User: The target is a bacterial ACB domain-containing protein.

Target sequence: MTDINAQFVQAQEDAKQLPERPGNLTLLRLYALYKQAIDGDVHGDKPGFTDIVGKYKYDAWAALKGTAPDAAKQQYVELIEALKSGTAA

Starting nanobody: QWQLVESGGGLVQAGGSLRLSCTASGFTVRLFIMGWYRQTAGNEREWVALILDAGSTDYADSVKGRFTISRDNAKNTVYLQMNSLKPEDTAVYYCTAYWLDPTDPTTEQYWGQGTPVTVSS

Co-folded model of the target and the binder:
């Protein structure tokens, strides 16, 4: 059965085989969609200026607050498909 | 083997300028998030500036408008132009490179040895 959970697992495998490395803003978005899909809304302490990239990761995840896990999975799948076809960067 | 080497630090009077350089070997800076941190004695390193692969930049509030980060991919080098320096900018400045992995929440991070900057009043 092809459902969103199976598509999400496949998209994670496809991310390892992308034809070109995505730009870092796209990588932050993929990270955030993954966290929202798996862990739900943002939680835990926000990293401070001793870990600026951790702060960027937290903020990207926080921007998805309220997105249902299945919607985050769908957006992740769509972004990976766009990266595979060269219609996103 | 991967290495980041900073240079350009030194002693400067308040109001002066310095340009720090960070040259990478063993990898290309083009694909990395590159940044600068600084550390004063007895404190944690604090972030100063960051530049993304696409060229977007960001700065700590304390240096905004005075410092400029830039990258020269042909020389595999990142710069920090520091203007209007204040005694509070006295620190060891570290260059850093981040590698994001789309399938792993951890981020690899590489550091230079640091270059000391002293701003006298």
């Amino acid at each position: 059965m092809t459902d969103i959970n199976a598509q999400f697992v496949q998209a994670q495998e496809d991310a390892k085989q992308l034809p070109e490395r995505p730009g870092n803003l796209t990588l932050l978005r993929l990270y955030a969609l993954y966290k929202q899909a798996i862990d739900g809304d943002v939680h835990g302490d926000k990293p401070g200026f001793t870990d600026i990239v951790g702060k960027y990761k937290y903020d990207a995840w926080a921007a998805l607050k309220g997105t249902a896990p299945d919607a985050a999975k769908q957006q992740y799948v769509e972004l990976i498909e766009a990266l595979k076809s060269g219609t996103a960067a | 083997q991967w290495q980041l080497v900073e240079s350009g630090g030194g002693l400067v009077q308040a109001g002066g300028s310095l340009r720090l350089s960070c040259t990478a070997s063993g990898f290309t800076v083009r694909l990395f998030i590159m940044g600068w941190y600084r550390q004063t004695a007895g404190n944690e390193r604090e972030w100063v500036a960051l530049i993304l692969d696409a060229g977007s930049t960001d700065y700590a509030d304390s240096v905004k408008g005075r410092f400029t980060i830039s990258r020269d991919n042909a020389k595999n080098t990142v710069y920090l132009q520091m203007n209007s320096l204040k005694p509070e900018d006295t620190a060891v400045y570290y260059c850093t490179a981040y590698w994001l992995d789309p399938t792993d929440p951890t981020t690899e991070q590489y550091w230079g040895q640091g270059t000391p900057v002293t701003v006298s009043s």

Reply: All structures and binding outcomes here are computer predictions, not measurements.

User: The first round is Y98L/T107D, numbering each chain sequentially. Binder Y98 rests against target V53, and binder T107 hydrogen-bonds to target K57. What is your verdict: a help, a hindrance, or neither for binding?

Reply: A large predicted hindrance, so the starting design remains the baseline. The variant cannot be placed reliably on the target, which leaves its contacts unknown, and either edit could be responsible.

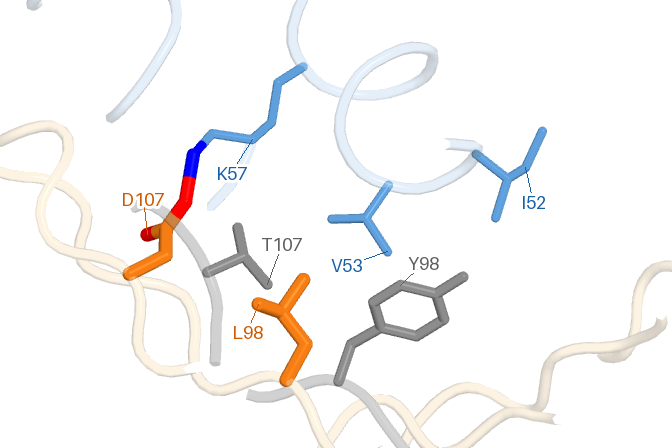
Y98L/T107D is shown near target I52, V53 and K57, with old side chains gray, new ones orange and target residues blue. Only one of the repeated predictions is pictured each time, with dashes for its possible hydrogen bonds; only those that persist from model to model count as bonds in the text.

User: Binder T106, in CDR3, only grazes target K57. Is binding diminished in the T106S variant?

Reply: No, predicted binding is about the same, and the baseline stays. Serine also grazes K57, suggesting that threonine's methyl group adds little.

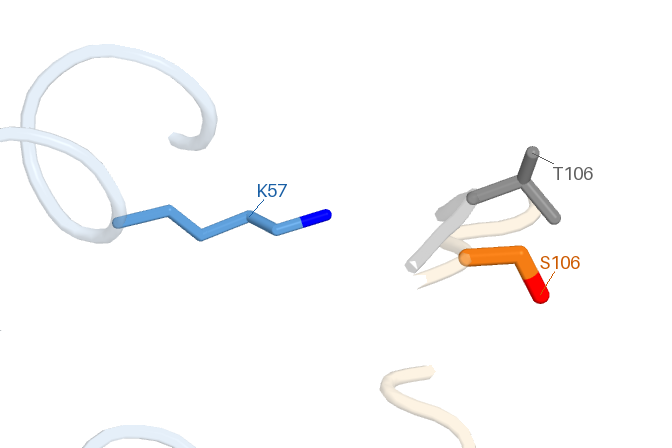
T106S is shown beside target K57.

User: Binder D58 touches and hydrogen-bonds to target Y56. Binder L100 lies against target N24, L27 and L28, its backbone bonding to target R21. Is binding better after D58I/L100Y, or not?

Reply: Not. It is predicted to be far worse, with no dependable bound arrangement, and both edits are dropped. Isoleucine cannot make aspartate's hydrogen bond, and tyrosine may crowd the target helix, but the two effects cannot be separated.

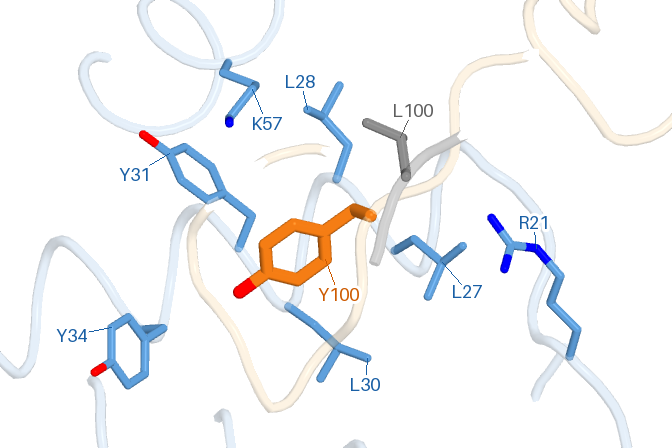
L100Y is shown with target R21, L27, L28 and Y31.

User: Binder L50, in CDR2, sits against target I52 and Y56. I only have budget for variants that improve binding. Does L50Y qualify?

Reply: It doesn't; predicted binding drops sharply, so leucine stays. Tyrosine reaches the same residues, and binder L31 gains a backbone hydrogen bond to target R21, but binder W47 loses its backbone bond to target F49. The bulky ring may shift how the nanobody sits.

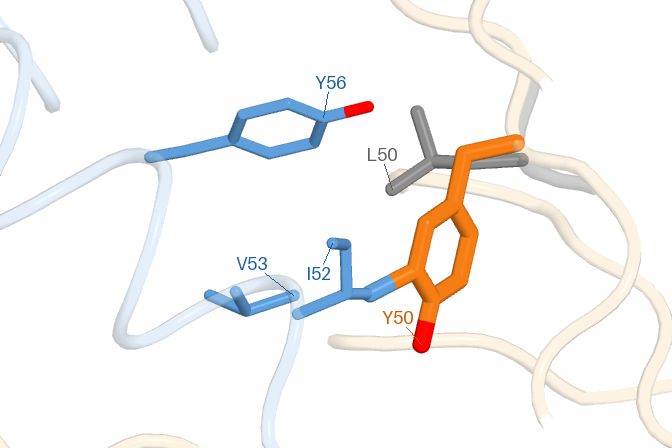
L50Y is shown with target I52, V53 and Y56.

User: In CDR3, binder W99 leans on target R21 and binder P102 on target L27. Is W99L/P102T neutral as far as binding goes?

Reply: No, it is predicted to be strongly detrimental, and the baseline holds. No trustworthy complex emerges. Leucine offers arginine no aromatic face, and threonine may loosen a loop that proline stiffens, but this round cannot say which matters.

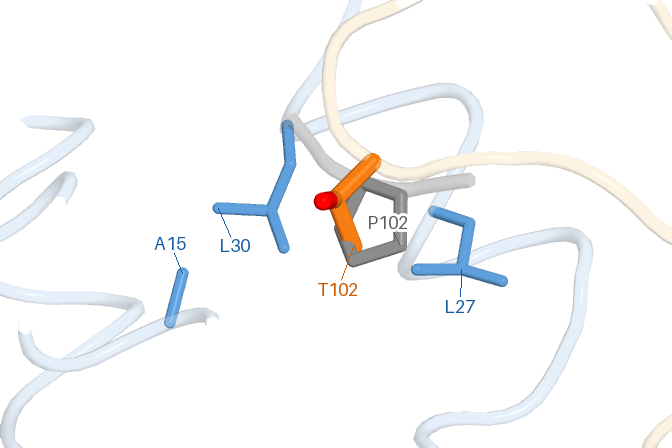
P102T is shown with target A15, L27 and L30.

User: Binder L31, in CDR1, hydrogen-bonds through its backbone to target N24. Is L31E a help, a hindrance, or neither?

Reply: A predicted help, and it enters the baseline. Glutamate keeps the backbone bond and now leans on target R21, while binder D53 gains a backbone bond to target N24. An acid plausibly suits the positive arginine, although no salt bridge is modelled.

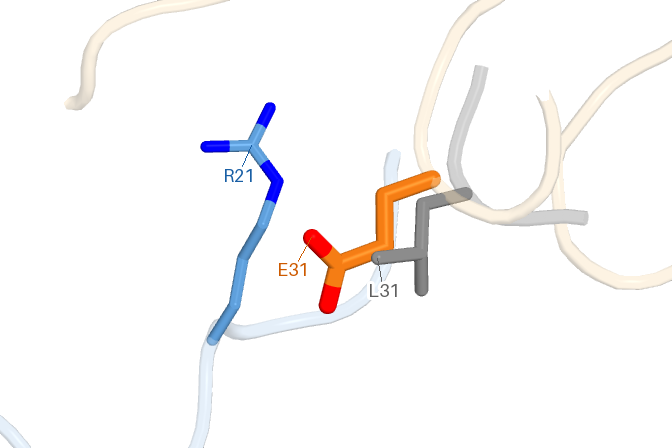
L31E is shown beside target R21.

User: On this new baseline, binder W99 still meets target R21, and binder P102 target L27. Is binding diminished by W99L/P102T here?

Reply: Yes, predicted binding is greatly diminished, and the pair is left out. L99 hardly reaches R21, whereas T102 touches target L27 and L30. Binder E31 trades its contacts for a backbone bond to R21, and binder W47 loses its bond to target F49. Losing tryptophan's broad ring is a plausible cause, though the edits are not separated.

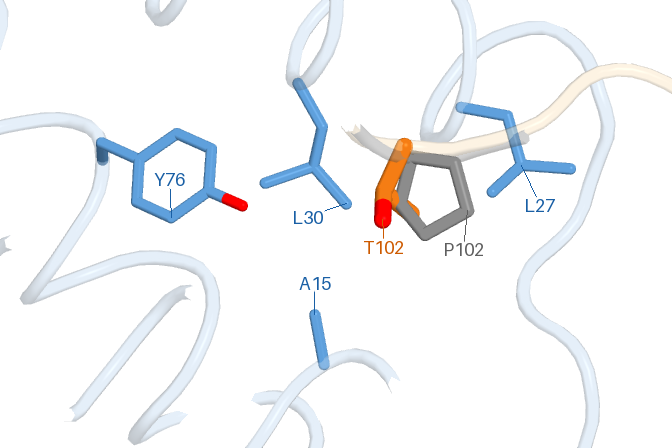
P102T is shown with target A15, L27, L30 and Y76.

User: Next is P102T/D104R. Binder P102 rests on target L27, while binder D104 has no consistent partner. Is binding better, or not?

Reply: Not better; it is predicted to be essentially unchanged, and neither edit is kept. T102 still touches L27, and R104 finds no steady partner either. Unless the edits offset each other, threonine is tolerated at 102, which points to W99L as the likelier cause of the earlier losses.

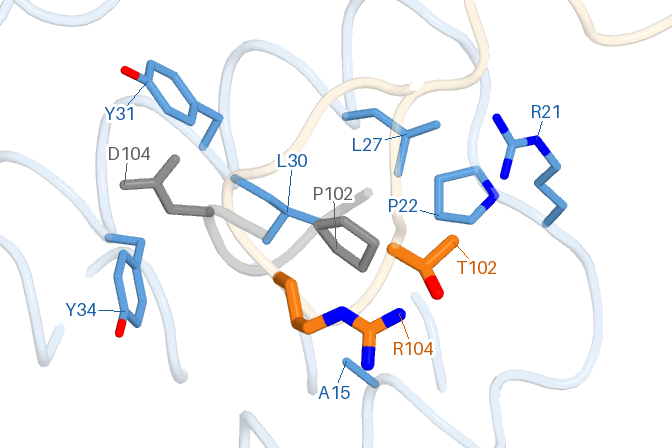
P102T/D104R is shown with target R21, L27, L30, Y31 and Y34.

User: Neither binder A54, in CDR2, nor binder D104 makes a lasting target contact. Does A54P/D104S qualify for my improvements-only budget?

Reply: It qualifies; predicted binding goes up, and both edits join L31E in the baseline. P54 has no steady contact, and S104 only brushes target Y31 and K57.

The clearer changes are elsewhere. Binder L52 leaves target L25 for target Y56 and forms a backbone bond to target N24. Binder D53 gains a bond to the backbone of L25, while its own backbone bond to N24 is lost, as is binder W47's to target F49. Proline may reshape CDR2, but neither edit can be credited alone.

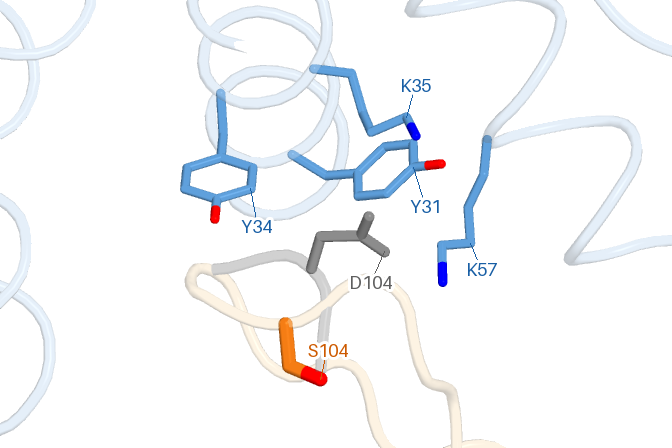
D104S is shown with target Y31, Y34, K35 and K57.

User: Binder T106 still just skims target K57. Is T106V a neutral edit?

Reply: Yes, it is predicted to be about neutral, so threonine stays. Valine skims K57 too. Serine removes the methyl group and valine replaces the hydroxyl, both with little effect, so neither group seems important here.

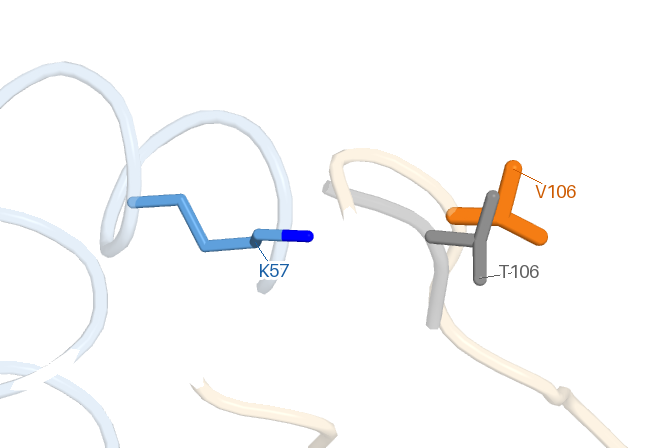
T106V is shown beside target K57.

User: Binder L50 now nestles against target I52, V53 and Y56. What is your verdict on L50M: a help, a hindrance, or neither?

Reply: Neither, really, in the prediction, and the baseline is unchanged. Methionine keeps I52 and Y56 but not V53, and binder Y37 gains a bond to the backbone of target T50. This hydrophobic patch seems to accept a flexible chain of roughly leucine's size much more readily than tyrosine's ring.

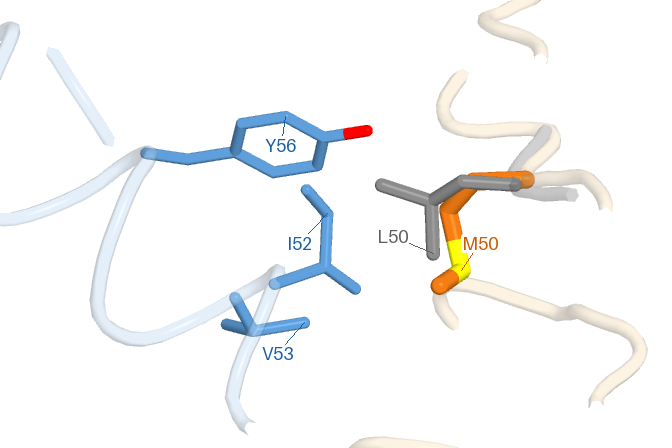
L50M is shown with target I52, V53 and Y56.

User: Binder D53 lies against target G23 and N24 and hydrogen-bonds to the backbone of target N24 and L25. Is binding diminished in the D53L variant?

Reply: Yes, predicted binding is severely diminished, so aspartate stays. Leucine loses those bonds and makes only glancing contact with L25. Target N24 and L25 begin a helix, where backbone NH groups are typically exposed. Aspartate probably caps that helix end, which a hydrocarbon side chain cannot do.

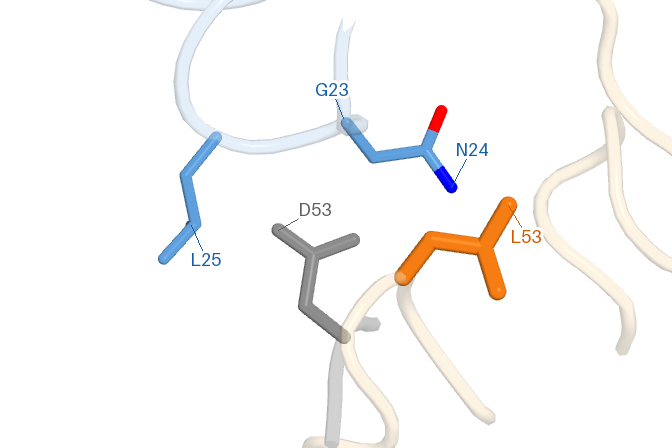
D53L is shown with target G23, N24 and L25.

User: Binder E31 touches target R21 and bonds through its backbone to target N24, while binder Y98 rests on target V53. Is binding better after E31V/Y98E, or not?

Reply: Not. It is predicted to be worse, and both edits are discarded. V31 keeps the same contacts, and E98 still touches V53, but its negative charge now sits close to target D51. Repulsion there is a plausible cost, and so is removing the acid beside R21; either or both may contribute.

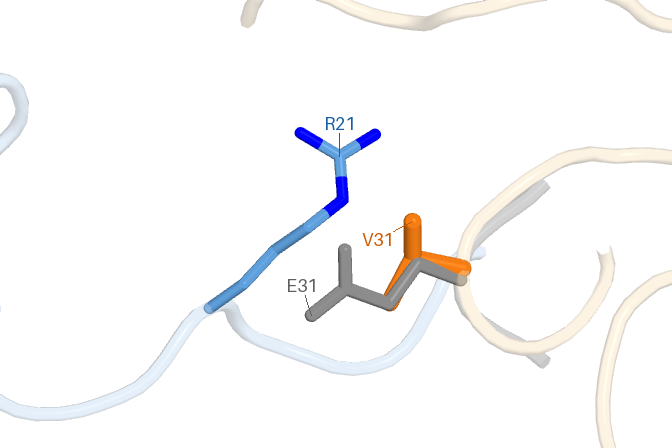
E31V is shown beside target R21.

User: Binder Y98 contacts target V53, and the backbone of binder P105 hydrogen-bonds to target K57. If I can only pay for improvements, does Y98F/P105D qualify?

Reply: It does; predicted binding rises, and both edits enter the baseline. F98 keeps the V53 contact without a hydroxyl. D105 retains the backbone bond, adds a hydrogen bond to target Y31, and lies against target K35, forming a salt bridge. Nearby, binder L100 now reaches K57 and binder P102 reaches Y31.

Pairing an acid with a lysine and a tyrosine hydroxyl is an attractive explanation, but phenylalanine may also suit the nonpolar valine, and neither edit appears alone.

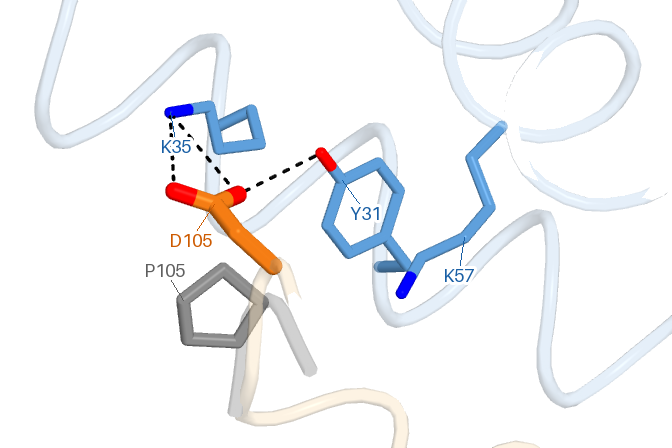
P105D is shown with target Y31, K35 and K57.

User: Binder L52 touches target Y56 and makes a backbone bond to target N24. Binder D105 engages target Y31, K35 and K57. Is L52Q/D105N neutral for binding?

Reply: No, it is predicted to be highly detrimental, and the baseline stands. Q52 only brushes target N24, L25 and Y56, and N105 scarcely meets target Y31, Y34 and K57. The salt bridge is gone, and binder D53 loses its contacts with target G23 and N24. Removing a charge from CDR3 and a hydrophobic side chain from CDR2 seems to loosen both loops, though each edit's share is unknown.

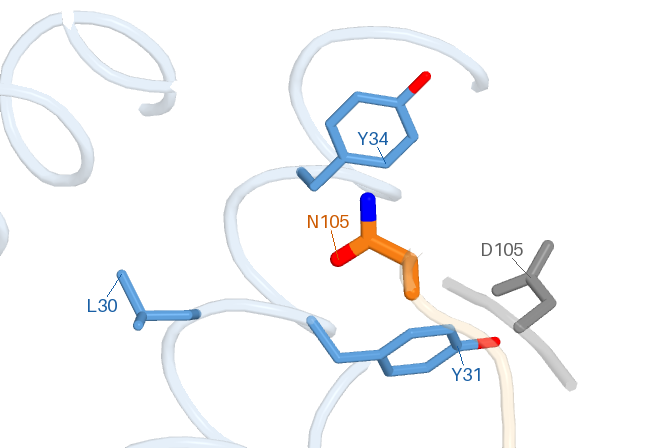
D105N is shown with target L30, Y31 and Y34, with the old binder laid onto the new pose.

User: Binder S104 now hydrogen-bonds through its backbone to target K57. Is S104K a help, a hindrance, or neither?

Reply: Neither; predicted binding is about the same, and serine stays. Lysine keeps the backbone bond, although binder D105 no longer lies as closely against target K35. A contact made by the backbone probably depends little on the side chain, which fits the earlier tolerance of arginine here.

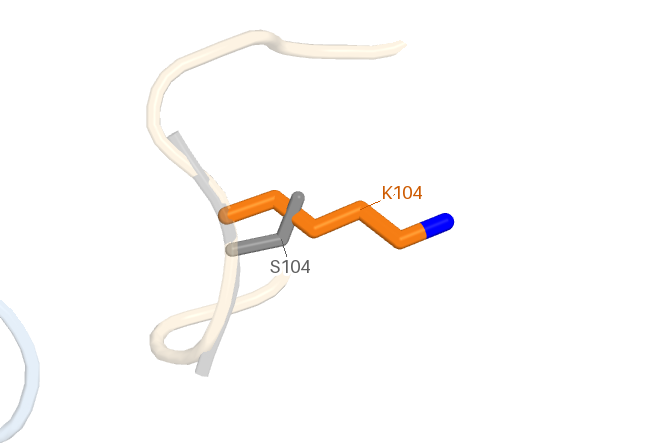
S104K is shown with no target residue close enough to be drawn.

User: Which design is best overall?

Reply: The one carrying L31E/A54P/Y98F/D104S/P105D. It is predicted to bind far better than the starting nanobody, and its interface is modelled with confidence.

Final nanobody: QWQLVESGGGLVQAGGSLRLSCTASGFTVREFIMGWYRQTAGNEREWVALILDPGSTDYADSVKGRFTISRDNAKNTVYLQMNSLKPEDTAVYYCTAFWLDPTSDTTEQYWGQGTPVTVSS

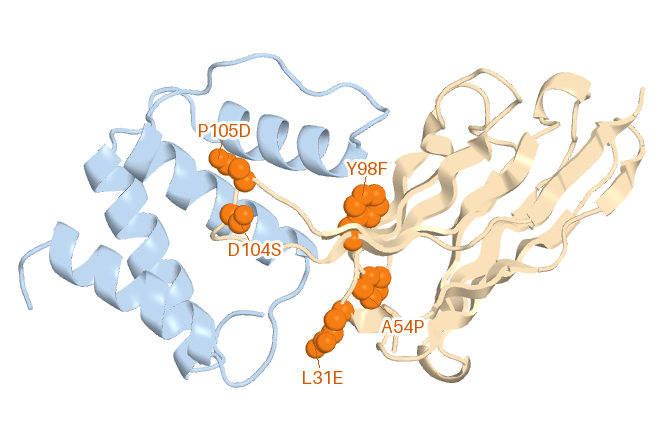
The whole final complex is shown with the target pale blue, the binder pale orange and the side chains that differ from the start as orange spheres.

User: What does this target want from a binder?

Reply: The predictions favor acids at three binder positions: D53 at the helix end formed by target N24 and L25, E31 beside target R21, and D105 next to target Y31 and K35. Single edits support the first two, while the case for D105 rests on paired edits.

They also favor well-fitted hydrophobic side chains. Binder I33, Y37, W47, L50, L52 and F98 cover the target patch of F49, I52, V53 and Y56, with leucine or methionine suiting position 50. In CDR3, W99 lays its ring against target R21, while L100 and P102 meet the helix around target L27. Binder D58 and T107 add hydrogen bonds to target Y56 and K57, respectively. Positions 104 and 106 appear tolerant, and 102 seems to accept threonine.

The predictions disfavor tyrosine at binder position 50 and leucine at 53. Less certainly, because the evidence comes from pairs, they argue against shrinking W99, enlarging L100, making L52 polar, removing the charge at 105, or placing an acid at 98 near target D51.